# Variants of a minibinder against a UspA domain-containing protein

The target was a UspA domain-containing protein, or possibly one domain of it, with this sequence: MQKVLVPFDGSGNAKRALQYLVEFSRVYPDLEVHVLNVQTGPVTYGDYITGEMVEQMTTAALQKSAHVNNEAAVILQAANVHHQVHASTGEVVREVASAVKGLGCDTVVMGTRGMSNLSNLLLGSVASRVVHEVSVPVLLVK

The starting minibinder had 65 residues: MTEERRERFAKPLIIKKLRDGHYAIDLNGGLGKFTPLFVVSADSPEEAKAAFKRVFPDAPFEIEQ

Structure prediction before any mutation:
């Protein structure tokens, strides 16, 4: 596990994934963390939304992405973990799969709740779709 | 190699089939305060092992029958 993608939405689950990677980096100091925040892109309704409105919504989404990604960067910087932050707009599973391929990540790391062992594995819809869509292992952190 | 890294790989990681095309590794009840689970989509247990081996090349793996 050397180059990992972390989908990050600022949730407690996402922060647990980063805390695991902080601990992992103490054992494997060559770890490189790529944080990805995905915002929903604008939805068009024919004549309701102009090109200017689409641009304004995209700008606001990227500003929100930058704020959320900064929370991750602060955590990783404080722990001296090598990292980069990334923002995109679109459907989260598709953007995750695209980023894994484009960045050459070997693993996706996601936080989850309530899993105690393999036989009780409950995948949320996003996690299940990520496992299906990416060509690399997905690490689920409790 | 740290003592924690050495202890993590003292025993084989067991690859279990979950559902069609999904394979997982249980890290044997967690080393430390985290109990991470690795999951991969693969067409065979051998393909899943190859994918997990790329992430942990030093780890011994066994396929559960």
């Amino acid at each position: 596990m050397q180059k990992v993608l972390v989908p990050f939405d600022g949730s407690g689950n996402a922060k647990r994934a980063l805390q695991y990677l902080v601990e992992f980096s103490r054992v494997y100091p060559d770890l490189e963390v790529h944080v990805l925040n995905v915002q929903t892109g604008p939805v068009t309704y024919g004549d309701y939304i102009t090109g200017e409105m689409v641009e304004q919504m995209t700008t606001a989404a990227l500003q929100k992405s930058a704020h959320v990604n900064n929370e991750a960067a602060v955590i990783l910087q404080a722990a001296n973990v090598h990292h980069q932050v990334h923002a995109s707009t679109g459907e989260v599973v598709r953007e995750v799969a695209s980023a894994v391929k484009g960045l050459g990540c070997d693993t996706v790391v996601m936080g989850t709740r309530g899993m105690s062992n393999l036989s009780n594995l409950l995948l949320g819809s996003v996690a299940s779709r990520v496992v299906h869509e990416v060509s690399v292992p997905v690490l689920l952190v409790k | 190699m740290t003592e924690e890294r050495r202890e993590r790989f003292a025993k084989p990681l067991i690859i279990k089939k979950l559902r069609d095309g999904h394979y997982a590794i249980d890290l044997n009840g967690g080393l430390g305060k985290f109990t991470p689970l690795f999951v991969v989509s693969a067409d065979s247990p051998e393909e899943a092992k190859a994918a997990f081996k790329r992430v942990f090349p030093d780890a011994p793996f066994e396929i559960e029958q």

The site centred on the target strand from V138 to V141. The binder's third strand lay alongside it, with binder L37 and V39 making backbone hydrogen bonds to target L140 and V138. Around this pairing, the target offered a helix bearing Y20, E23, F24 and V27, another bearing V131 and H132, and loop residues including M1, L118 and P137.

All structures and binding effects described here were computed, and none was measured. Each variant was made from and compared with the template, meaning the best design so far. Mutations always refer to the binder.

1. With L37->Y/F52->D, predicted affinity decreased sharply. Binder L37 had rested against target M115 and L118, and binder F52, in the second helix, against target P137. The variant could not be placed reliably. A bulkier strand residue or a charge in a nonpolar contact could each have been responsible.

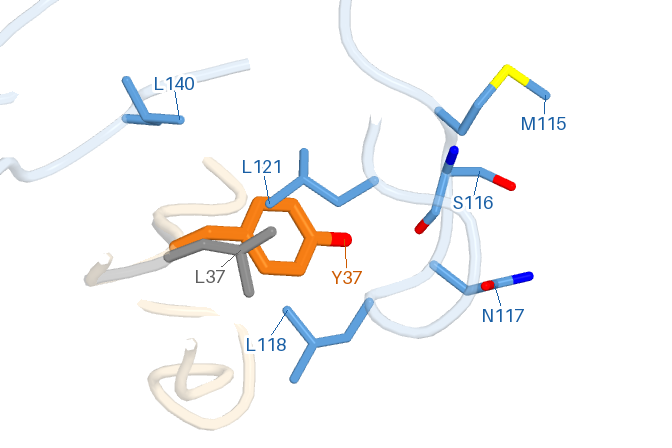
L37->Y is shown with the old side chain in gray, the new one in orange, and target residues including M115, L118 and L140 in blue. In every panel, a dashed line is a polar contact in that particular model; a bond that most other predictions lack is treated as absent in the text.

2. S41->E/V55->S improved predicted binding and became the template. Strand position 41 gave up its contact with target V131. In the second helix, binder S55 kept the backbone hydrogen bond to target M1 but lacked valine's packing against target M1 and P137. Binder H22 and P57 gained hydrogen bonds to target V131 and Y28, respectively, so the benefit may have been indirect.

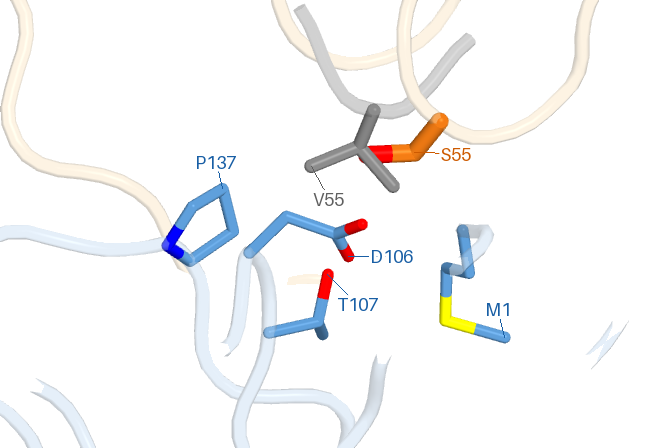
V55->S is shown beside target M1, D106, T107 and P137.

3. The V40->I/F56->E variant was expected to be a far weaker binder. In the template, binder V40 touched target P137, and binder loop residue F56 met target F24. No dependable binding geometry emerged for the variant. Putting a carboxylate against an aromatic ring was a plausible cause, although the larger isoleucine may have contributed.

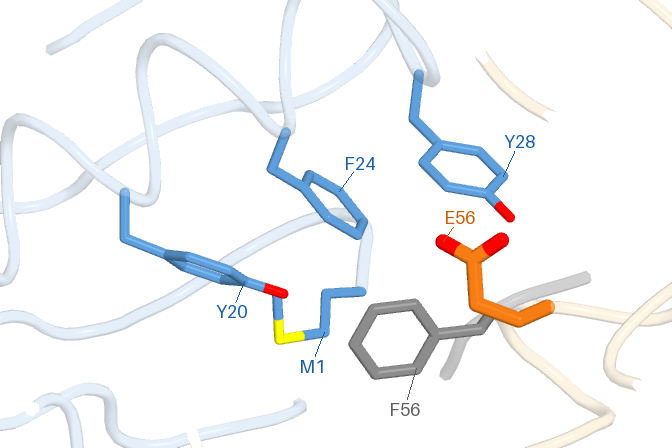
F56->E, laid onto the earlier design's pose, is shown near target M1, Y20, F24 and Y28.

4. H22->M left predicted binding essentially unchanged, and the template stayed. On the binder's second strand, histidine had touched target V131 and hydrogen-bonded to its backbone. Methionine could not make that bond but spread across target L123, V131 and H132. Broader packing, with other contact changes nearby, apparently offset the lost polar interaction.

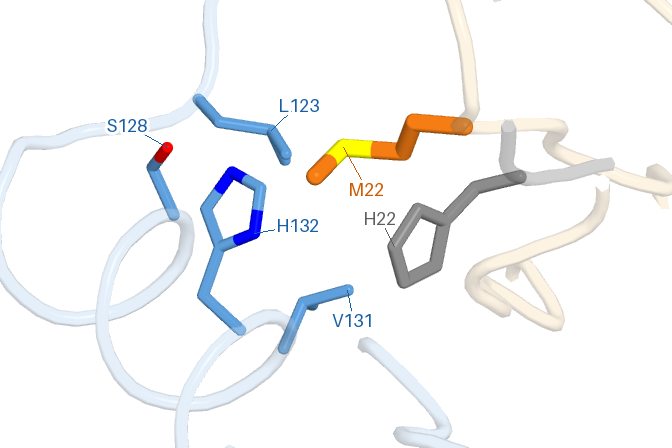
H22->M is shown among target L123, S128, V131 and H132.

5. Predicted affinity was lower for F34->Y/S55->V. Binder loop residue Y34 kept phenylalanine's contacts with target Q19, Y20 and V141 and added target E23, while valine again met target M1 and P137. The hydrogen bonds from binder H22 and P57, gained in variant 2, disappeared. This fitted a preference for serine at 55, though the tyrosine's effect could not be separated.

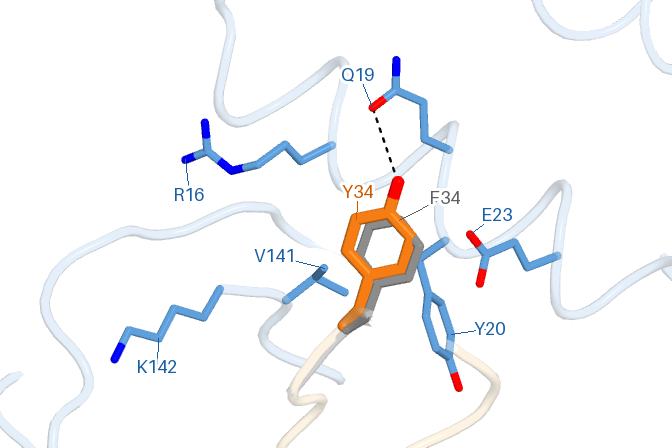
F34->Y is shown with target Q19, Y20, E23 and V141.

6. H22->S/F56->L was about level with the template by the score and was not kept. Serine lost histidine's hold on target V131, whereas leucine preserved the contact with target F24 and also reached target M1. This suggested that an aliphatic side chain could stand in for the ring at binder position 56.

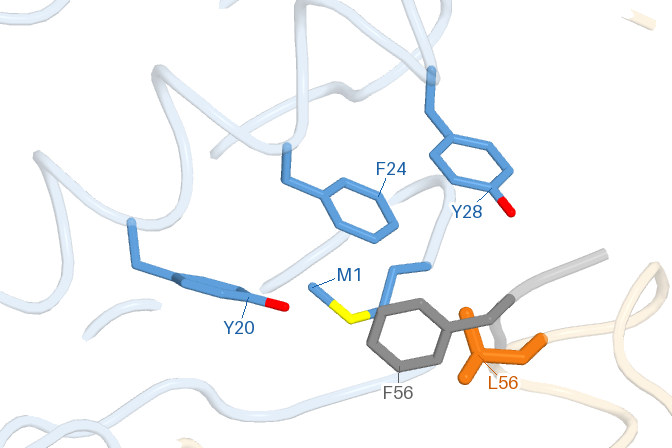
F56->L is shown near target M1, Y20, F24 and Y28.

7. For R8->K/S55->T, predicted binding was greatly reduced. Binder R8, in the first helix, had formed a salt bridge with target E23, and binder S55 a backbone bond with target M1. The variant had no trustworthy placement, so its contacts could not explain the drop. Threonine branches near the backbone as valine does, which may suit this helical position poorly, but lysine remained a possible cause.

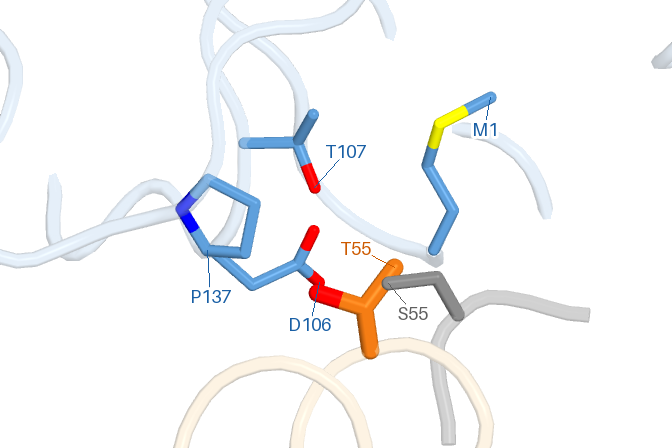
S55->T is shown next to target M1, D106, T107 and P137.

8. L27->F/F38->V was far inferior by the score. Binder loop position 27 only grazed target Y20 with either side chain. On the pairing strand, binder F38 had spanned target P137 and L139, while valine reached only L139. Valine was probably too short for this surface, though the added ring at 27 might also have disturbed the binder's loop.

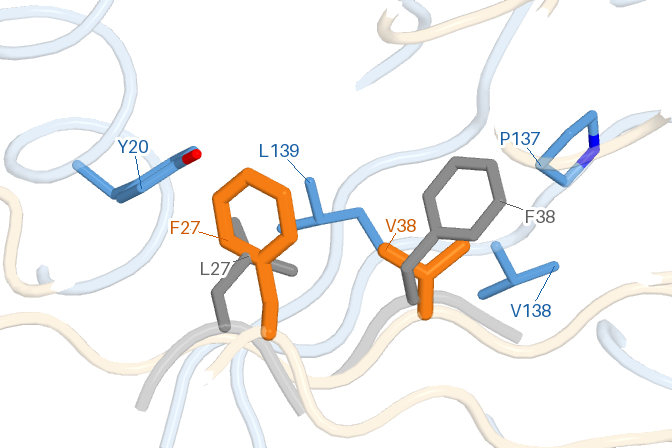
F38->V and L27->F are shown with target Y20, P137, V138 and L139.

9. F38->M increased predicted affinity and was carried forward. Methionine retained the contacts with target P137 and L139 and extended to target M1. The binder shifted, so that its E41 hydrogen-bonded to target H132 and its F52 returned to target P137, while its H22 left target V131. As the only mutation, methionine earned the credit, perhaps because a long, flexible nonpolar chain fitted this surface better than a rigid ring.

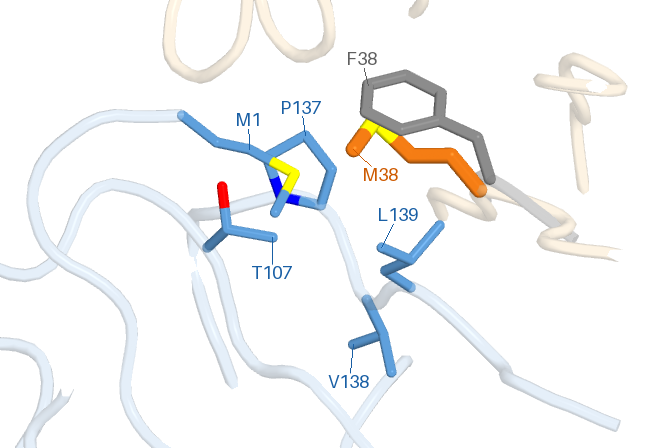
F38->M is shown against target M1, T107, P137 and L139.

10. With L31->Y/E41->D, the design was expected to be a weaker binder. Binder loop residue L31 had lain against target Y20 and F24, and tyrosine added target E23 and V27. Aspartate kept the hydrogen bond to target H132 and also touched target V131. These contacts did not explain the loss, a reminder that a larger interface need not be a better one.

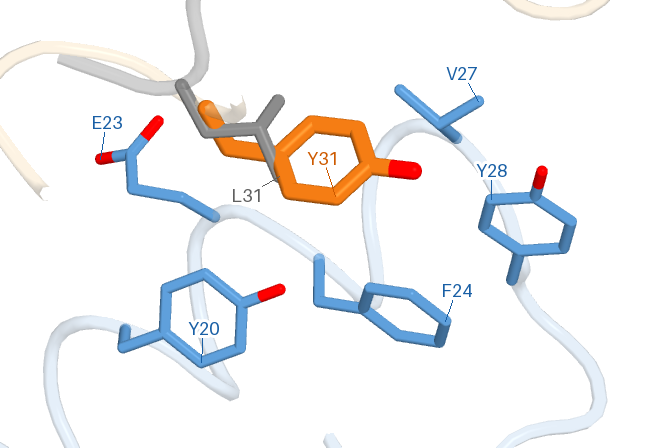
L31->Y is shown beside target Y20, E23, F24 and V27.

11. P36->A/E41->P made little difference to predicted affinity, so the template was retained. In the third strand, alanine stayed on target Y20 and exchanged target L139 for V141, while binder T35 gained a backbone hydrogen bond with target K142. Proline at 41 lost the bond to target H132 and met target S135 instead. A gain at one end of the strand may have cancelled a loss at the other.

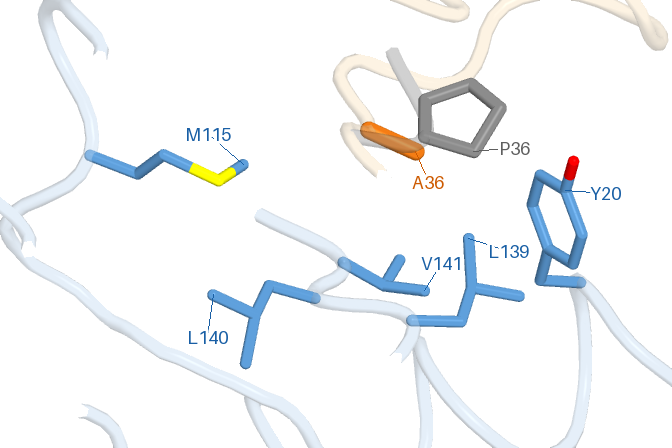
P36->A is shown with target Y20, L139 and V141.

12. Predicted affinity for R6->K/M38->Y was much lower. Binder position 6, in the first helix, had no lasting target contact before or after, which pointed toward position 38 without proving it. Tyrosine still covered target P137 and L139 but missed target M1, and binder F52 lost target P137. A rigid ring with a polar tip probably fitted poorly here.

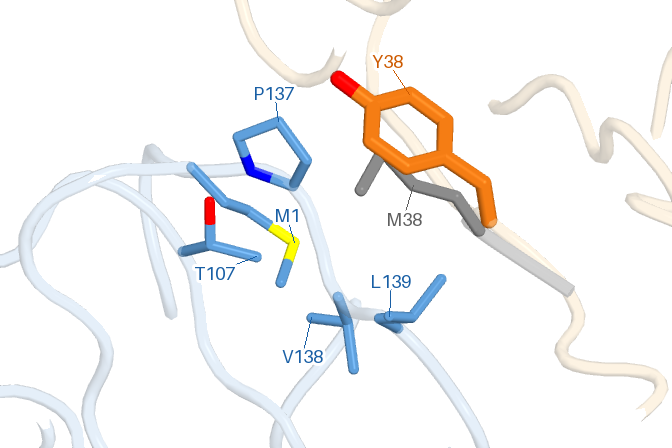
M38->Y is shown near target M1, T107, P137 and L139.

13. L18->H/A24->M gave about the same predicted binding and was set aside. Histidine in the first strand touched target L121, as leucine had. In the second strand, methionine settled against target L118 and L121, where alanine had merely brushed L118. Extra nonpolar contact with this target loop brought no net benefit in this pair.

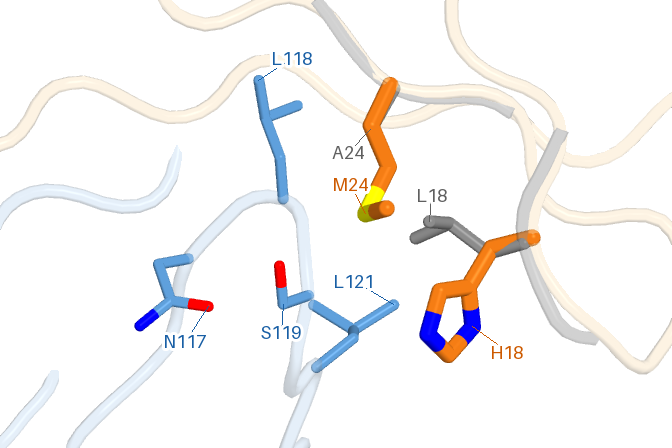
L18->H and A24->M are shown beside target N117, L118, S119 and L121.

14. P36->A/F56->L was superior by the score and became the template. Alanine kept target Y20 but lost target L139, and leucine kept target F24 but lost target M1. As in variant 11, binder T35 gained a backbone bond with target K142, suggesting that removing proline let the strand pairing extend. Both mutations had appeared in neutral variants, so their value seemed to depend on the accompanying residues.

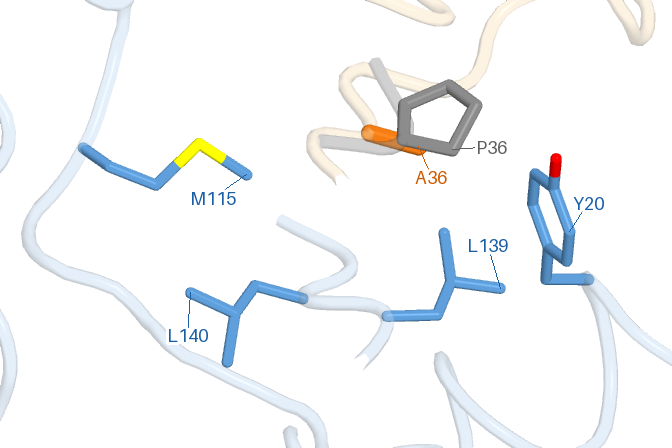
P36->A is shown alongside target Y20, M115, L139 and L140.

15. The R8->M/G30->L variant was expected to be a stronger binder and took over as the template. Binder R8 by now only skimmed target V27, whereas methionine packed against it. Leucine made a glancing contact with target Y20 from a loop position where glycine had made no steady one. Better nonpolar coverage of the target helix was a likely reason, though neither mutation was tested alone.

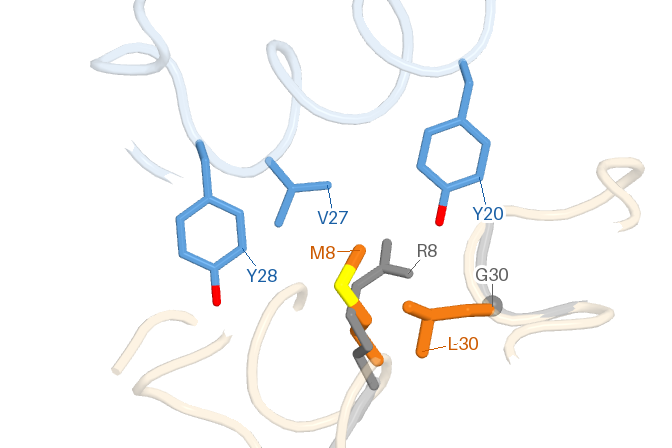
R8->M and G30->L are shown with target Y20, V27 and Y28.

16. After R5->Q/H22->T, predicted affinity was much the same, and the template stood. Glutamine in the first helix reproduced arginine's hydrogen bond to the backbone of target V27 and its contact with target Y28, and also leaned on V27. Threonine lost target V131 and only grazed target H132. Neither the charge at 5 nor the ring at 22 appeared essential.

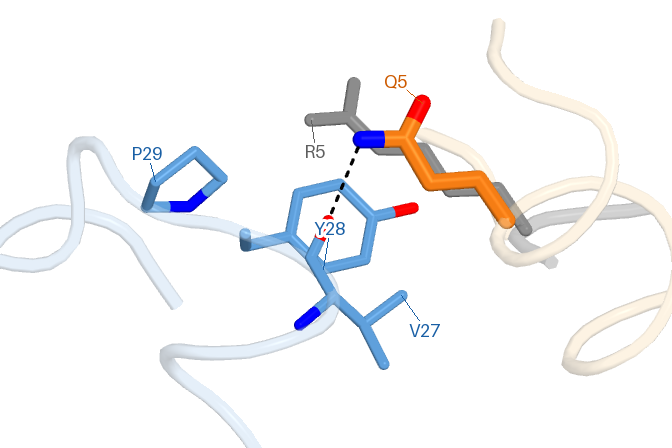
R5->Q is shown next to target V27, Y28 and P29.

17. L30->Q/A36->R reduced predicted binding. Glutamine lost leucine's light touch on target Y20. Arginine kept target Y20 but lacked the contact with target V141 that alanine made in this template, and neighbouring binder L37 lost target L121. A long, charged side chain may have suited this largely nonpolar patch poorly, although the change at 30 could have shared the cost.

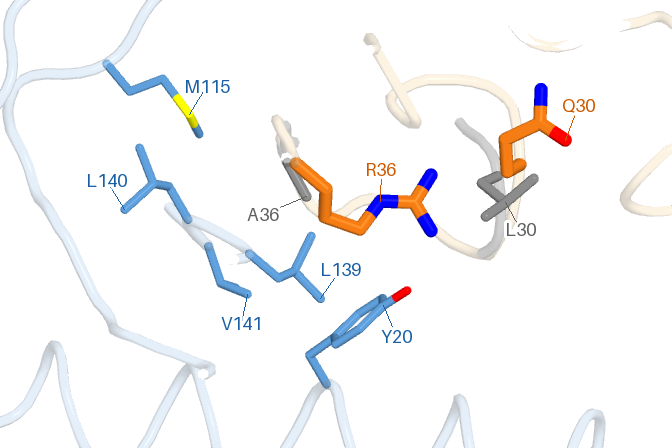
A36->R and L30->Q are shown near target Y20, L139 and V141.

18. With R5->Q/L31->V, predicted binding was practically unchanged, and neither mutation was kept. Glutamine again preserved the interactions with target V27 and Y28. Valine met target Y20, E23 and F24 just as leucine had, suggesting that a smaller aliphatic residue sufficed at binder position 31.

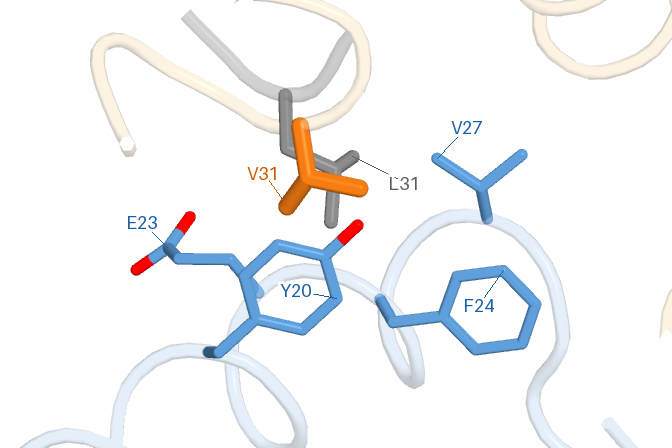
L31->V is shown against target Y20, E23, F24 and V27.

The best design overall was variant 15, which carried R8->M/G30->L/P36->A/F38->M/S41->E/V55->S/F56->L. Its predicted affinity was far higher than that of the start, and its interface was modelled with confidence.

Its sequence was: MTEERREMFAKPLIIKKLRDGHYAIDLNGLLGKFTALMVVEADSPEEAKAAFKRSLPDAPFEIEQ

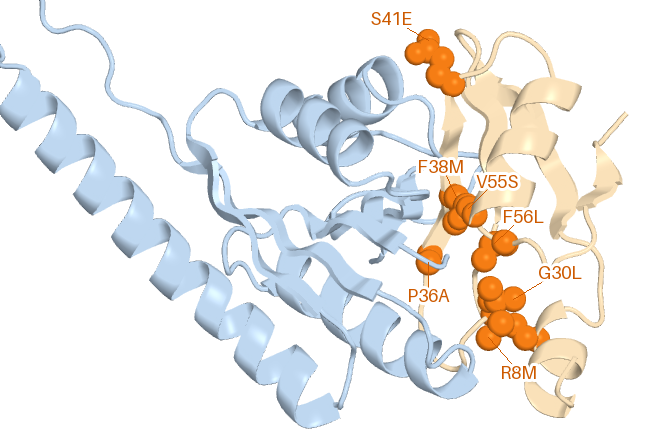
The whole final complex is shown with the target in pale blue, the binder in pale orange and the side chains that differ from the start as orange spheres.

Against this target, the predictions favored an extended strand pairing, with binder T35, L37 and V39 bonded through the backbone to target K142, L140 and V138. Along that stretch of the binder, they favored a small alanine at 36, retained leucine at 37 and, most clearly, preferred flexible methionine at 38 over target P137 and L139. Glutamate at binder position 41 supplied a hydrogen bond to target H132.

Around the strand, the predictions favored nonpolar side chains at binder positions 8, 30, 31, 34 and 56, facing target Y20, F24 and V27. The best design also held phenylalanine at 52 near target P137 and serine at 55 near target M1 and T107. Binder positions 5, 18, 22 and 24 tolerated the changes tried. The substitutions to avoid were inferred from paired mutations and so were less certain: charges at 36, 52 or 56, valine or tyrosine at 38, branched residues at 55, and tyrosine at 31, 34 or 37.